An antibody Fv against a bacterial CSD domain-containing protein

The starting design is an antibody Fv whose heavy chain (HC) and light chain (LC) sit against the strands and adjoining loops of a bacterial CSD domain-containing protein. All structures and binding outcomes here come from computer prediction rather than measurement.

Target sequence: MYGLLAIFWSLGFLSIIGYVYGRKIKRNFRGETGTIKWFDPSKGYGFLIRDKGGDLFVHLRSVQSQDRRKLKENTRVRFSVENTEKGPQAENIKII

Starting design: VH: EVQLVESGGGLVQPGKSLKLSCEASGFTVGDYYMHWVRQAPGRGLESVAYISKNSAIIKYADAVKGRFTVSRDNAKNLLFLQMNILKSEDTAMYYCARLNIPRNYWGQGTMVTVSS VL: DIQMTQSPSSLPASLGDRVTINCQASQDIDLNLNWYQQKPGKAPKLLIYYASFLNDGVPSRFSGSGSGRDSSFTISSLESEDIGSYYCQQTAGHLYTFGPGTKLEIK

Computed backbone of the complex, before any changes:
Amino acid sequence: MYGLLAIFWSLGFLSIIGYVYGRKIKRNFRGETGTIKWFDPSKGYGFLIRDKGGDLFVHLRSVQSQDRRKLKENTRVRFSVENTEKGPQAENIKII
Amino acid sequence: EVQLVESGGGLVQPGKSLKLSCEASGFTVGDYYMHWVRQAPGRGLESVAYISKNSAIIKYADAVKGRFTVSRDNAKNLLFLQMNILKSEDTAMYYCARLNIPRNYWGQGTMVTVSS
Amino acid sequence: DIQMTQSPSSLPASLGDRVTINCQASQDIDLNLNWYQQKPGKAPKLLIYYASFLNDGVPSRFSGSGSGRDSSFTISSLESEDIGSYYCQQTAGHLYTFGPGTKLEIK
């Protein structure tokens, strides 16, 4: 009898842990947020400021073609950070 | 054209308070992170405070934490620095600045002298 | 606060010399490093941003390099108009911090 009760309590506890960690993983997978400082499609690059601080290089290739003219100063974006030989760069930029 | 004009500096005794103002024109201050930077006579540049667009993030240099308070009035295009418990070490030219690479804008500064 | 150091503090040099100023951060700042020139009585002028990008209107004799904790600034051939004070600045945190400065003088 106690063995079945211990199993149910353990499964409930593991389900709560899985739910909490699943939400953390989903939050982290959403990427980082920041704000466009400037972006010039004719130059092929620009910069954003990360919400946590620090500027980050934005290459034209990291922006979908339909969004390139929409990346104005102060546009809010979500992005991931890729570490390159030239340093960190923003990738997979999405307007939010 | 973008302009920043500081005011409110002057001579004050140690332990007293002073409030600096910065009036922005040529841009909407609410669209930008803003900075206070100081420079003592004959000395280097020292950041004092940072304030985000909506005041949600505010940071201070260690030397002024607990004594200075930065604030903004975006509707009036104003930035403020409340300086309490002033020390002789706070004597400096105080600038407000918009430091947004590659374009930085600085005011002409307002002088604060803390001396008995 | 991210602390910045800078060397040398004073740099006497002759016209035409190659001048190098070094800057170190107390932690990794990636490429978030700017260089400023300041003339007496004037606001600082941004020369180099993001470690190596030359600002518009800045002569090509100025350059910057480095990442992480160590950065350097170079004037390839010193001209008389380059006299002044030079500051590095980190922008990795919300509060930007400056190096203590380098006073560049003609011998």

Numbering runs sequentially along each chain, following no antibody scheme. Binder residues carry HC or LC, and the others belong to the target. HC CDR1 lies against Ile49, Glu73 and Asn74, while HC CDR3 reaches Lys37, Trp38, Phe47 and Asp55. LC Tyr49, LC Tyr50 and LC Phe53 together cover an aromatic patch made of Tyr45, Phe47 and Phe57. LC CDR1 and CDR3 follow the stretch from Asp51 to Asp55.

1. What happens when HC aspartate 31 to asparagine, tyrosine 32 to arginine and tyrosine 33 to tryptophan in CDR1 are combined with HC leucine 99 to phenylalanine in CDR3? The variant is predicted to bind more tightly than the start and becomes the running best. HC Arg32 replaces a hydrogen bond to Glu73 with a salt bridge, and HC Arg98 pairs with that glutamate too. The broader HC Trp33 covers Thr35 and Lys37 as well as Ile49. HC Phe99 gains a backbone hydrogen bond to Lys37, and HC Asn31 retains the one to Asn74. Charge pairing and wider packing could both help, but this variant cannot apportion the credit.

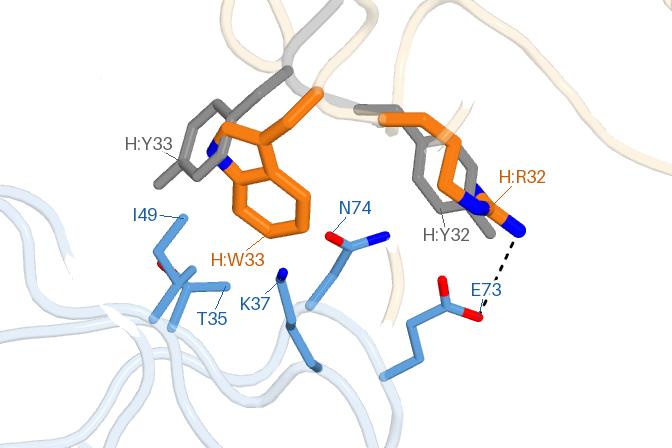
HC tyrosine 33 to tryptophan and tyrosine 32 to arginine near Thr35, Lys37, Ile49, Glu73 and Asn74, with old side chains gray, new ones orange and target residues blue. Here and below, any dashes link polar atoms that lie close in one sampled model; only those that persist from model to model count as bonds in the text.

2. How does LC histidine 94 to leucine, in CDR3, fare? It is inferior by the score and is dropped. In the running best, the histidine only grazes Asp51, Lys52 and Gly53, and leucine brushes Gly53 alone. Such faint contacts explain little, though a hydrophobic side chain may be poorly suited to this charged turn.

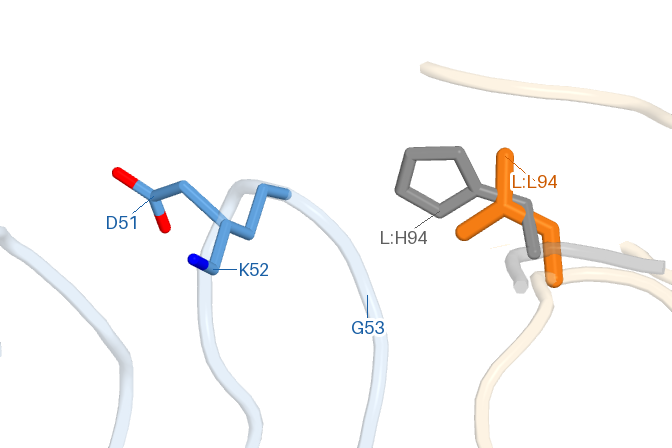
LC histidine 94 to leucine, beside Asp51, Lys52 and Gly53.

3. What does LC asparagine 32 to tyrosine do in CDR1? Predicted binding is weaker, so asparagine stays. Asparagine rests on Gly54 and hydrogen-bonds to the Asp55 backbone. Tyrosine reaches further, lying against Asp55, Leu56 and Pro88 and bonding to the backbones of Phe57 and Pro88. Meanwhile HC Ile101 loses Phe47 and Asp55, and HC Lys53 loses Thr35, so the local gain may come at the HC's expense.

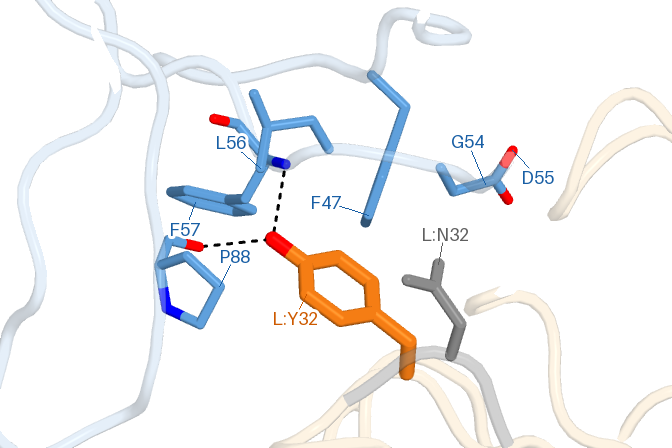
LC asparagine 32 to tyrosine, among Phe47, Gly54, Asp55, Leu56, Phe57 and Pro88.

4. And LC aspartate 30 to glycine, in the same loop? This variant is superior by the score and takes over as the running best. Aspartate leans on Pro88, which glycine scarcely reaches. However, LC Leu31 trades Pro88 for Lys86, and LC His94 gains packing on Gly53 and a hydrogen bond to the Lys52 backbone. Removing a charge beside a nonpolar proline, or making the loop more flexible, may let the LC settle more comfortably.

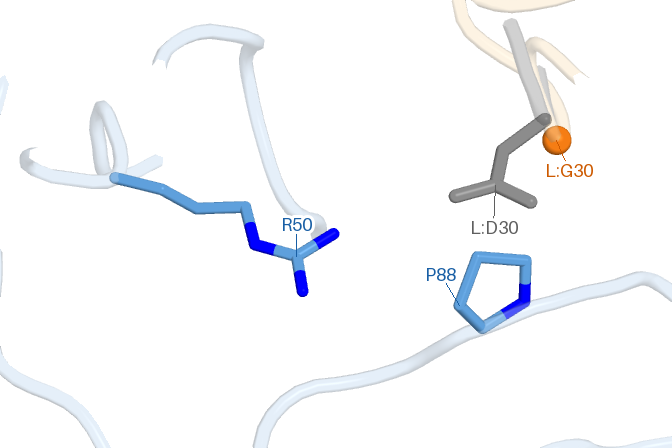
LC aspartate 30 to glycine, with Arg50 and Pro88.

5. Does LC threonine 91 to serine, in CDR3, make a difference? The variant is predicted to bind more weakly and is set aside. Both residues make only glancing contact with Gly54 and Asp55, but HC Ile101 comes away from Phe47. Threonine's extra methyl group may help support the neighboring loops.

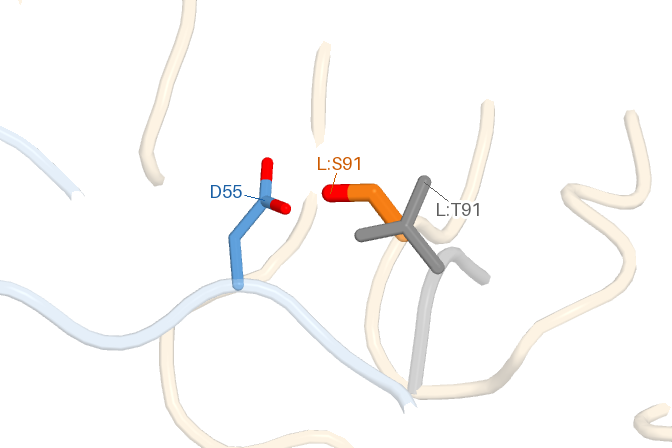
LC threonine 91 to serine, next to Asp55.

6. What comes of HC isoleucine 101 to leucine, in CDR3? By the score it is inferior, and isoleucine remains. The backbone hydrogen bond to Trp38 survives, but the packing against Phe47 and Asp55 goes. Since the two side chains are isomers, the preference probably concerns shape: isoleucine branches closer to the backbone.

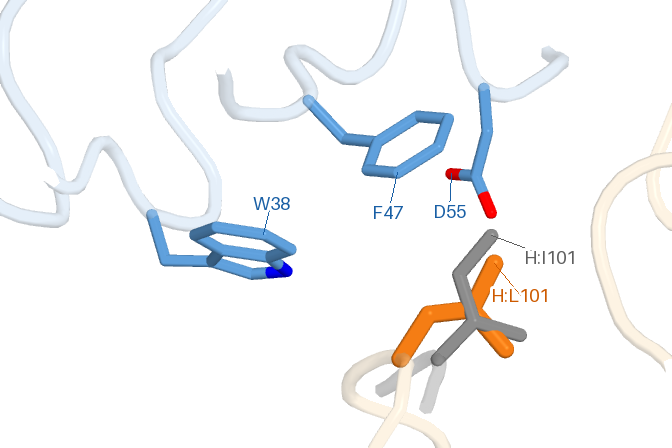
HC isoleucine 101 to leucine, with Trp38, Phe47 and Asp55.

7. How about LC tyrosine 49 to leucine, in the framework just before CDR2? Predicted binding is much weaker, and the running best stands. Tyrosine lies against Phe47 and hydrogen-bonds to Tyr45, whereas leucine keeps only the Phe47 contact. New bonds from LC Thr91 and LC Tyr96 to Asp55 do not compensate. The ring, its hydroxyl or both seem important at this aromatic patch.

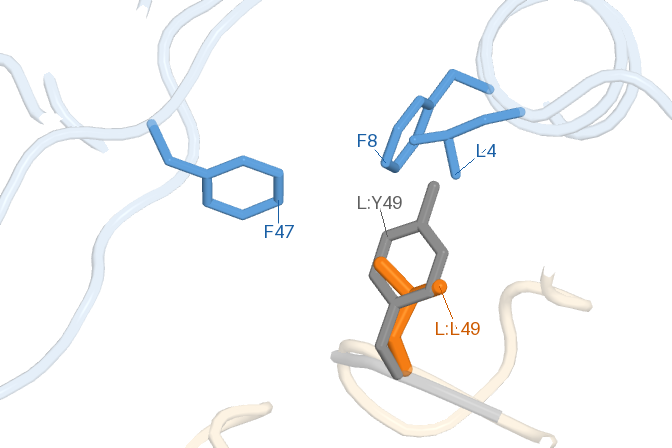
LC tyrosine 49 to leucine, with the old binder laid onto the new pose and Leu4, Phe8 and Phe47 drawn.

8. What is the effect of HC asparagine 100 to arginine, in CDR3? The variant is inferior by the score and is not kept. Asparagine just skims Lys37 and Trp38, while arginine lies against the Trp38 ring. That added contact does not explain the decline, although a positive charge near Lys37 might.

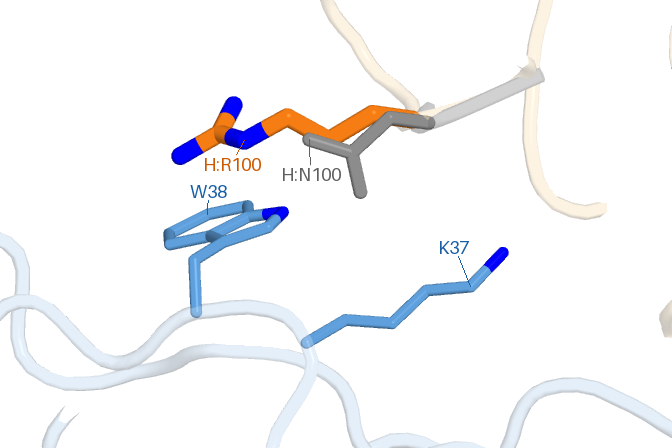
HC asparagine 100 to arginine, near Lys37 and Trp38.

9. What if HC phenylalanine 99 to leucine restores the starting residue? The variant is predicted to bind more weakly, so phenylalanine stays. The backbone hydrogen bond to Lys37 fades to a light touch and HC Ile101 loses Phe47, although HC Asn100 now meets Lys37 and HC Arg103 meets Trp38. This isolates one substitution from variant 1 and supports its value. Because the bond uses the backbone, the ring probably acts by positioning CDR3.

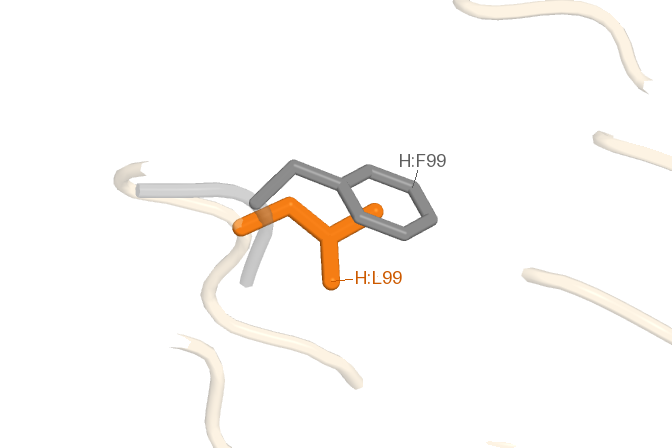
HC phenylalanine 99 to leucine, with no target residue close enough to be drawn.

10. Where does LC asparagine 32 to histidine lead? It gives tighter predicted binding and becomes the running best. Histidine preserves the hydrogen bond to the Asp55 backbone and adds packing against Phe47, Asp55, Leu56 and Phe57. LC Thr91 and LC Tyr96 also bond to Asp55, while LC Tyr50 gives up its bond to the Phe57 backbone. A polar ring appears to suit a site that offers both backbone partners and hydrophobic surface.

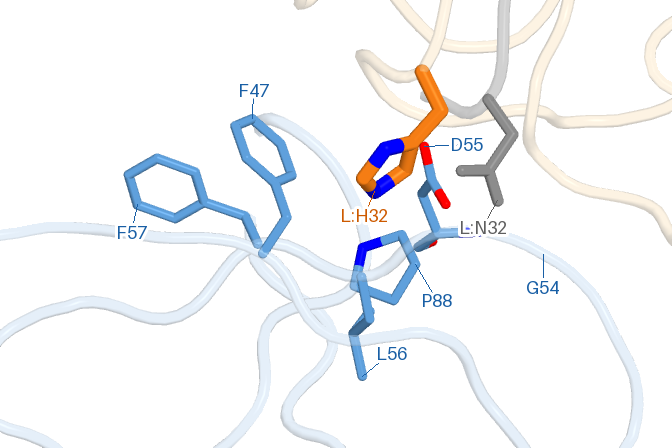
LC asparagine 32 to histidine, among Phe47, Gly54, Asp55, Leu56, Phe57 and Pro88.

11. What follows from HC phenylalanine 99 to tyrosine and asparagine 100 to tyrosine, together with LC tyrosine 49 to phenylalanine and histidine 94 to aspartate? The combination is far inferior by the score and is discarded. HC Tyr99 keeps the backbone bond to Lys37, and HC Tyr100 gains contact with Lys37 and Glu73. But LC Phe49 has no hydroxyl for Tyr45, LC Asp94 lets go of Lys52, and the salt bridge from HC Arg98 to Glu73 breaks. These losses echo variants 2 and 7, though no single substitution can be blamed.

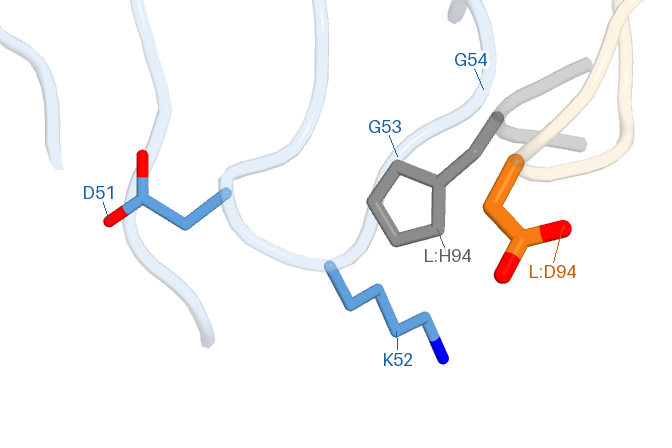
LC histidine 94 to aspartate, beside Asp51, Lys52, Gly53 and Gly54.

12. How does the LC respond to glycine 30 to glutamate, tyrosine 50 to proline, threonine 91 to glycine and tyrosine 96 to lysine? The variant is predicted to bind far more weakly, and none of these is carried forward. No reliable bound arrangement emerges, so the new contacts are unknown. In the running best, LC Gly30 skirts Lys86 to Pro88, LC Tyr50 covers Phe47 and Phe57, LC Thr91 holds Asp55, and LC Tyr96 bonds to Lys37 and Asp55. Altering all these at once plausibly removes too much support.

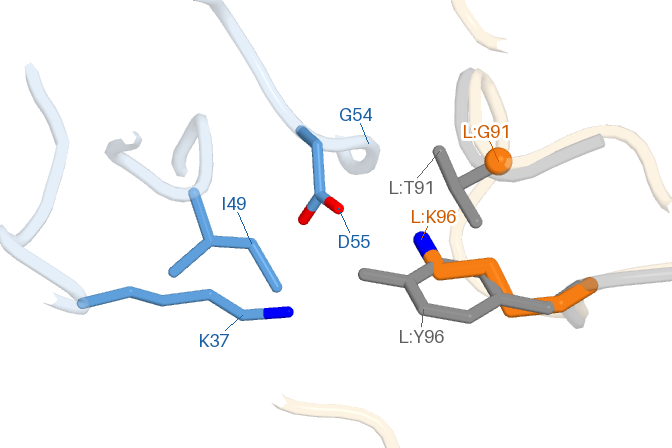
LC tyrosine 96 to lysine and threonine 91 to glycine, laid onto the earlier design's pose near Lys37, Ile49, Gly54 and Asp55.

13. What about HC tryptophan 33 to phenylalanine, lysine 53 to asparagine, alanine 56 to serine and asparagine 100 to histidine, spread over the three CDRs? The result is inferior by the score, leaving the running best unchanged. HC Phe33 retains Ile49 but misses Thr35 and Lys37. HC 53 loses its faint contact with Thr35 and Asn74, and HC 56 has no lasting contact either way. HC His100 does settle against Lys37 and Trp38. The smaller ring at HC 33 is a likely cost, but it is not isolated here.

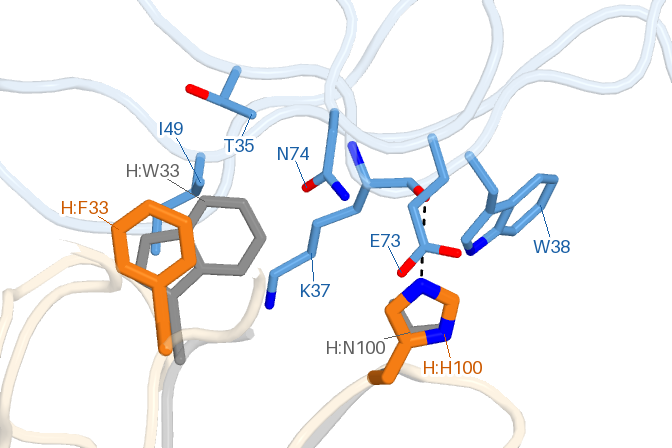
HC tryptophan 33 to phenylalanine and asparagine 100 to histidine, with Thr35, Lys37, Trp38, Ile49, Glu73 and Asn74.

14. Does HC asparagine 54 to aspartate, in CDR2, change anything? Predicted binding is about the same, and asparagine is retained. Neither residue makes sustained contact with the target, which probably explains why the added charge matters so little.

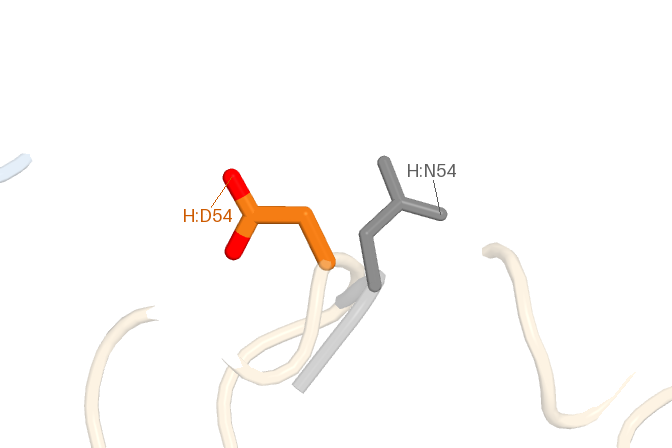
HC asparagine 54 to aspartate, with no target residue near enough to be drawn.

15. How does LC histidine 32 to tyrosine compare? It is roughly level by the score, so histidine stays. Tyrosine still covers Asp55, Leu56 and Phe57, but exchanges Phe47 for Pro88 and bonds to the Phe57 and Pro88 backbones instead of that of Asp55. As in variant 3, HC Ile101 loses Phe47. Yet tyrosine trailed asparagine there, and here it matches the histidine that beat asparagine. The backgrounds differ only at LC 30, suggesting that glycine helps the loop accommodate the larger ring.

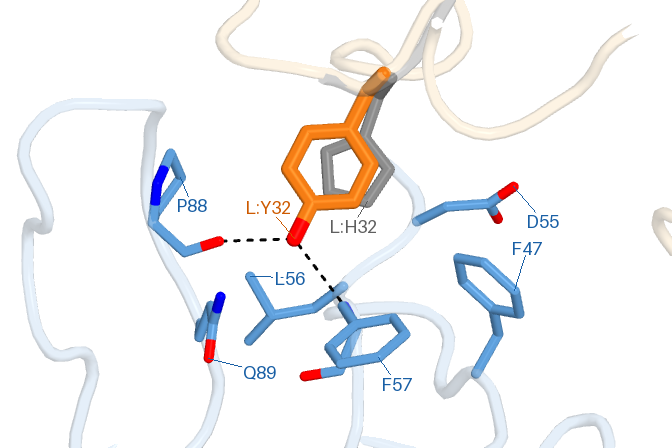
LC histidine 32 to tyrosine, among Phe47, Asp55, Leu56, Phe57, Pro88 and Gln89.

16. What does HC isoleucine 101 to leucine do now that LC His32 is in place? Again the variant is predicted to bind more weakly and is dropped. This time leucine keeps both the backbone bond to Trp38 and the contact with Phe47, while HC Trp33 loses Lys37. Losing Phe47 therefore cannot account for both leucine results, and a subtler effect on loop shape may be involved.

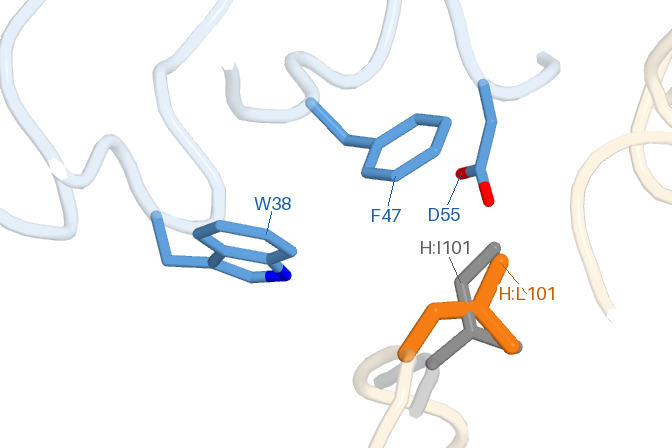
HC isoleucine 101 to leucine, near Trp38, Phe47 and Asp55.

17. What happens with HC tryptophan 33 to phenylalanine alone? It is far inferior by the score, and tryptophan stays. Tryptophan spans Thr35, Lys37 and Ile49, but with phenylalanine the complex cannot be modelled with confidence. The broad indole ring seems to anchor this side of the interface. Variant 13 carries the same substitution with a milder decline, so its other changes may partly compensate.

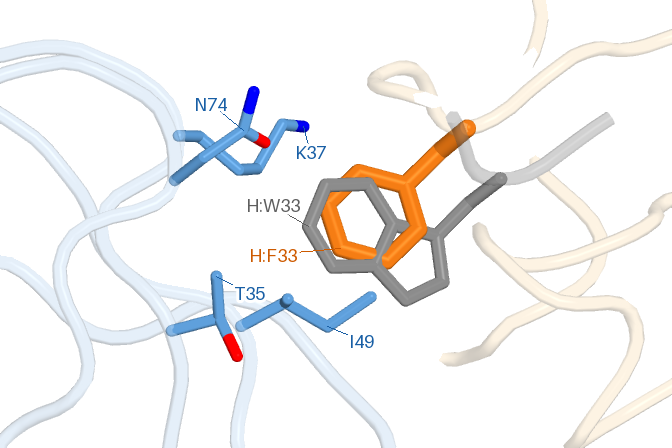
HC tryptophan 33 to phenylalanine, with Thr35, Lys37, Ile49 and Asn74.

18. What does LC tyrosine 96 to aspartate, in CDR3, bring? The variant is predicted to bind much more weakly and is not adopted. Tyrosine hydrogen-bonds to Lys37 and Asp55, whereas aspartate makes no stable target contact. HC Ile101 also loses Phe47 and LC His94 loses Gly53, despite new HC CDR2 contacts with Asp51 and Asn74. Aspartate is probably too short to reach Lys37, and Asp55 may repel it.

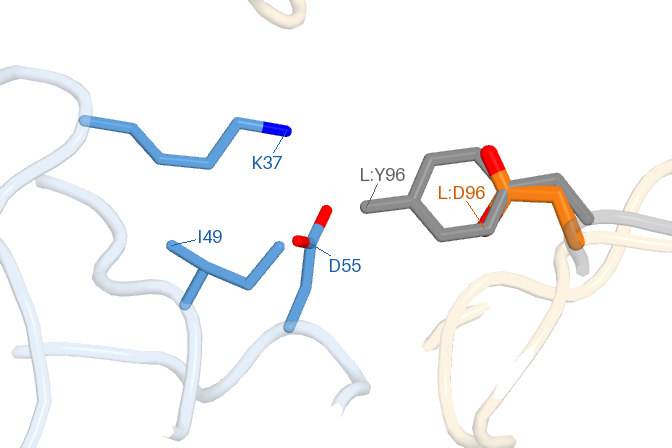
LC tyrosine 96 to aspartate, with Lys37, Ile49 and Asp55.

The overall best is variant 10, which carries HC Asn31, Arg32, Trp33 and Phe99 with LC Gly30 and His32. It is predicted to bind far more tightly than the start, and its interface is modelled with confidence.

Final design: VH: EVQLVESGGGLVQPGKSLKLSCEASGFTVGNRWMHWVRQAPGRGLESVAYISKNSAIIKYADAVKGRFTVSRDNAKNLLFLQMNILKSEDTAMYYCARFNIPRNYWGQGTMVTVSS VL: DIQMTQSPSSLPASLGDRVTINCQASQDIGLHLNWYQQKPGKAPKLLIYYASFLNDGVPSRFSGSGSGRDSSFTISSLESEDIGSYYCQQTAGHLYTFGPGTKLEIK

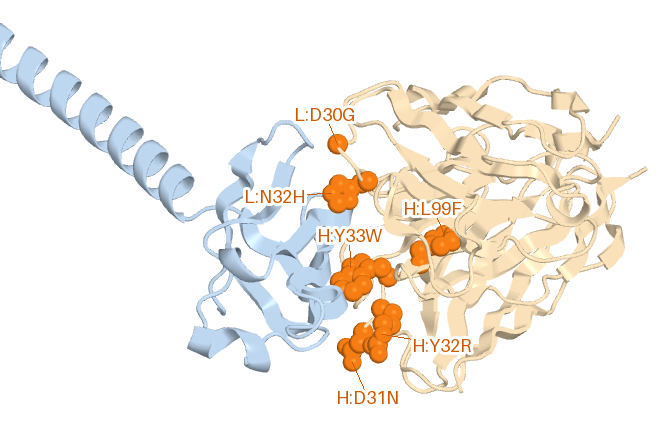
The whole final complex, with the target pale blue, the binder pale orange and side chains that differ from the start as orange spheres.

What does this target want from a binder? On the HC side, the predictions favor a broad tryptophan at HC 33 over Thr35, Lys37 and Ile49, with phenylalanine at HC 99 and isoleucine at HC 101, whose backbones bond to Lys37 and Trp38. Arginines at HC 32 and 98 pair with Glu73, though neither was tested alone.

On the LC side, the predictions favor aromatic cover for Tyr45, Phe47 and Phe57, supplied by LC Tyr49, Tyr50 and Phe53. They also favor a polar ring at LC 32 with glycine at LC 30, and hydrogen-bonding partners along Lys52 to Asp55 from LC Thr91, His94 and Tyr96.

The predictions argue most strongly against shrinking the rings at HC 33, LC 49 and LC 96. They also discourage arginine at HC 100, leucine at HC 99, HC 101 or LC 94, and serine at LC 91, so even conservative substitutions call for care.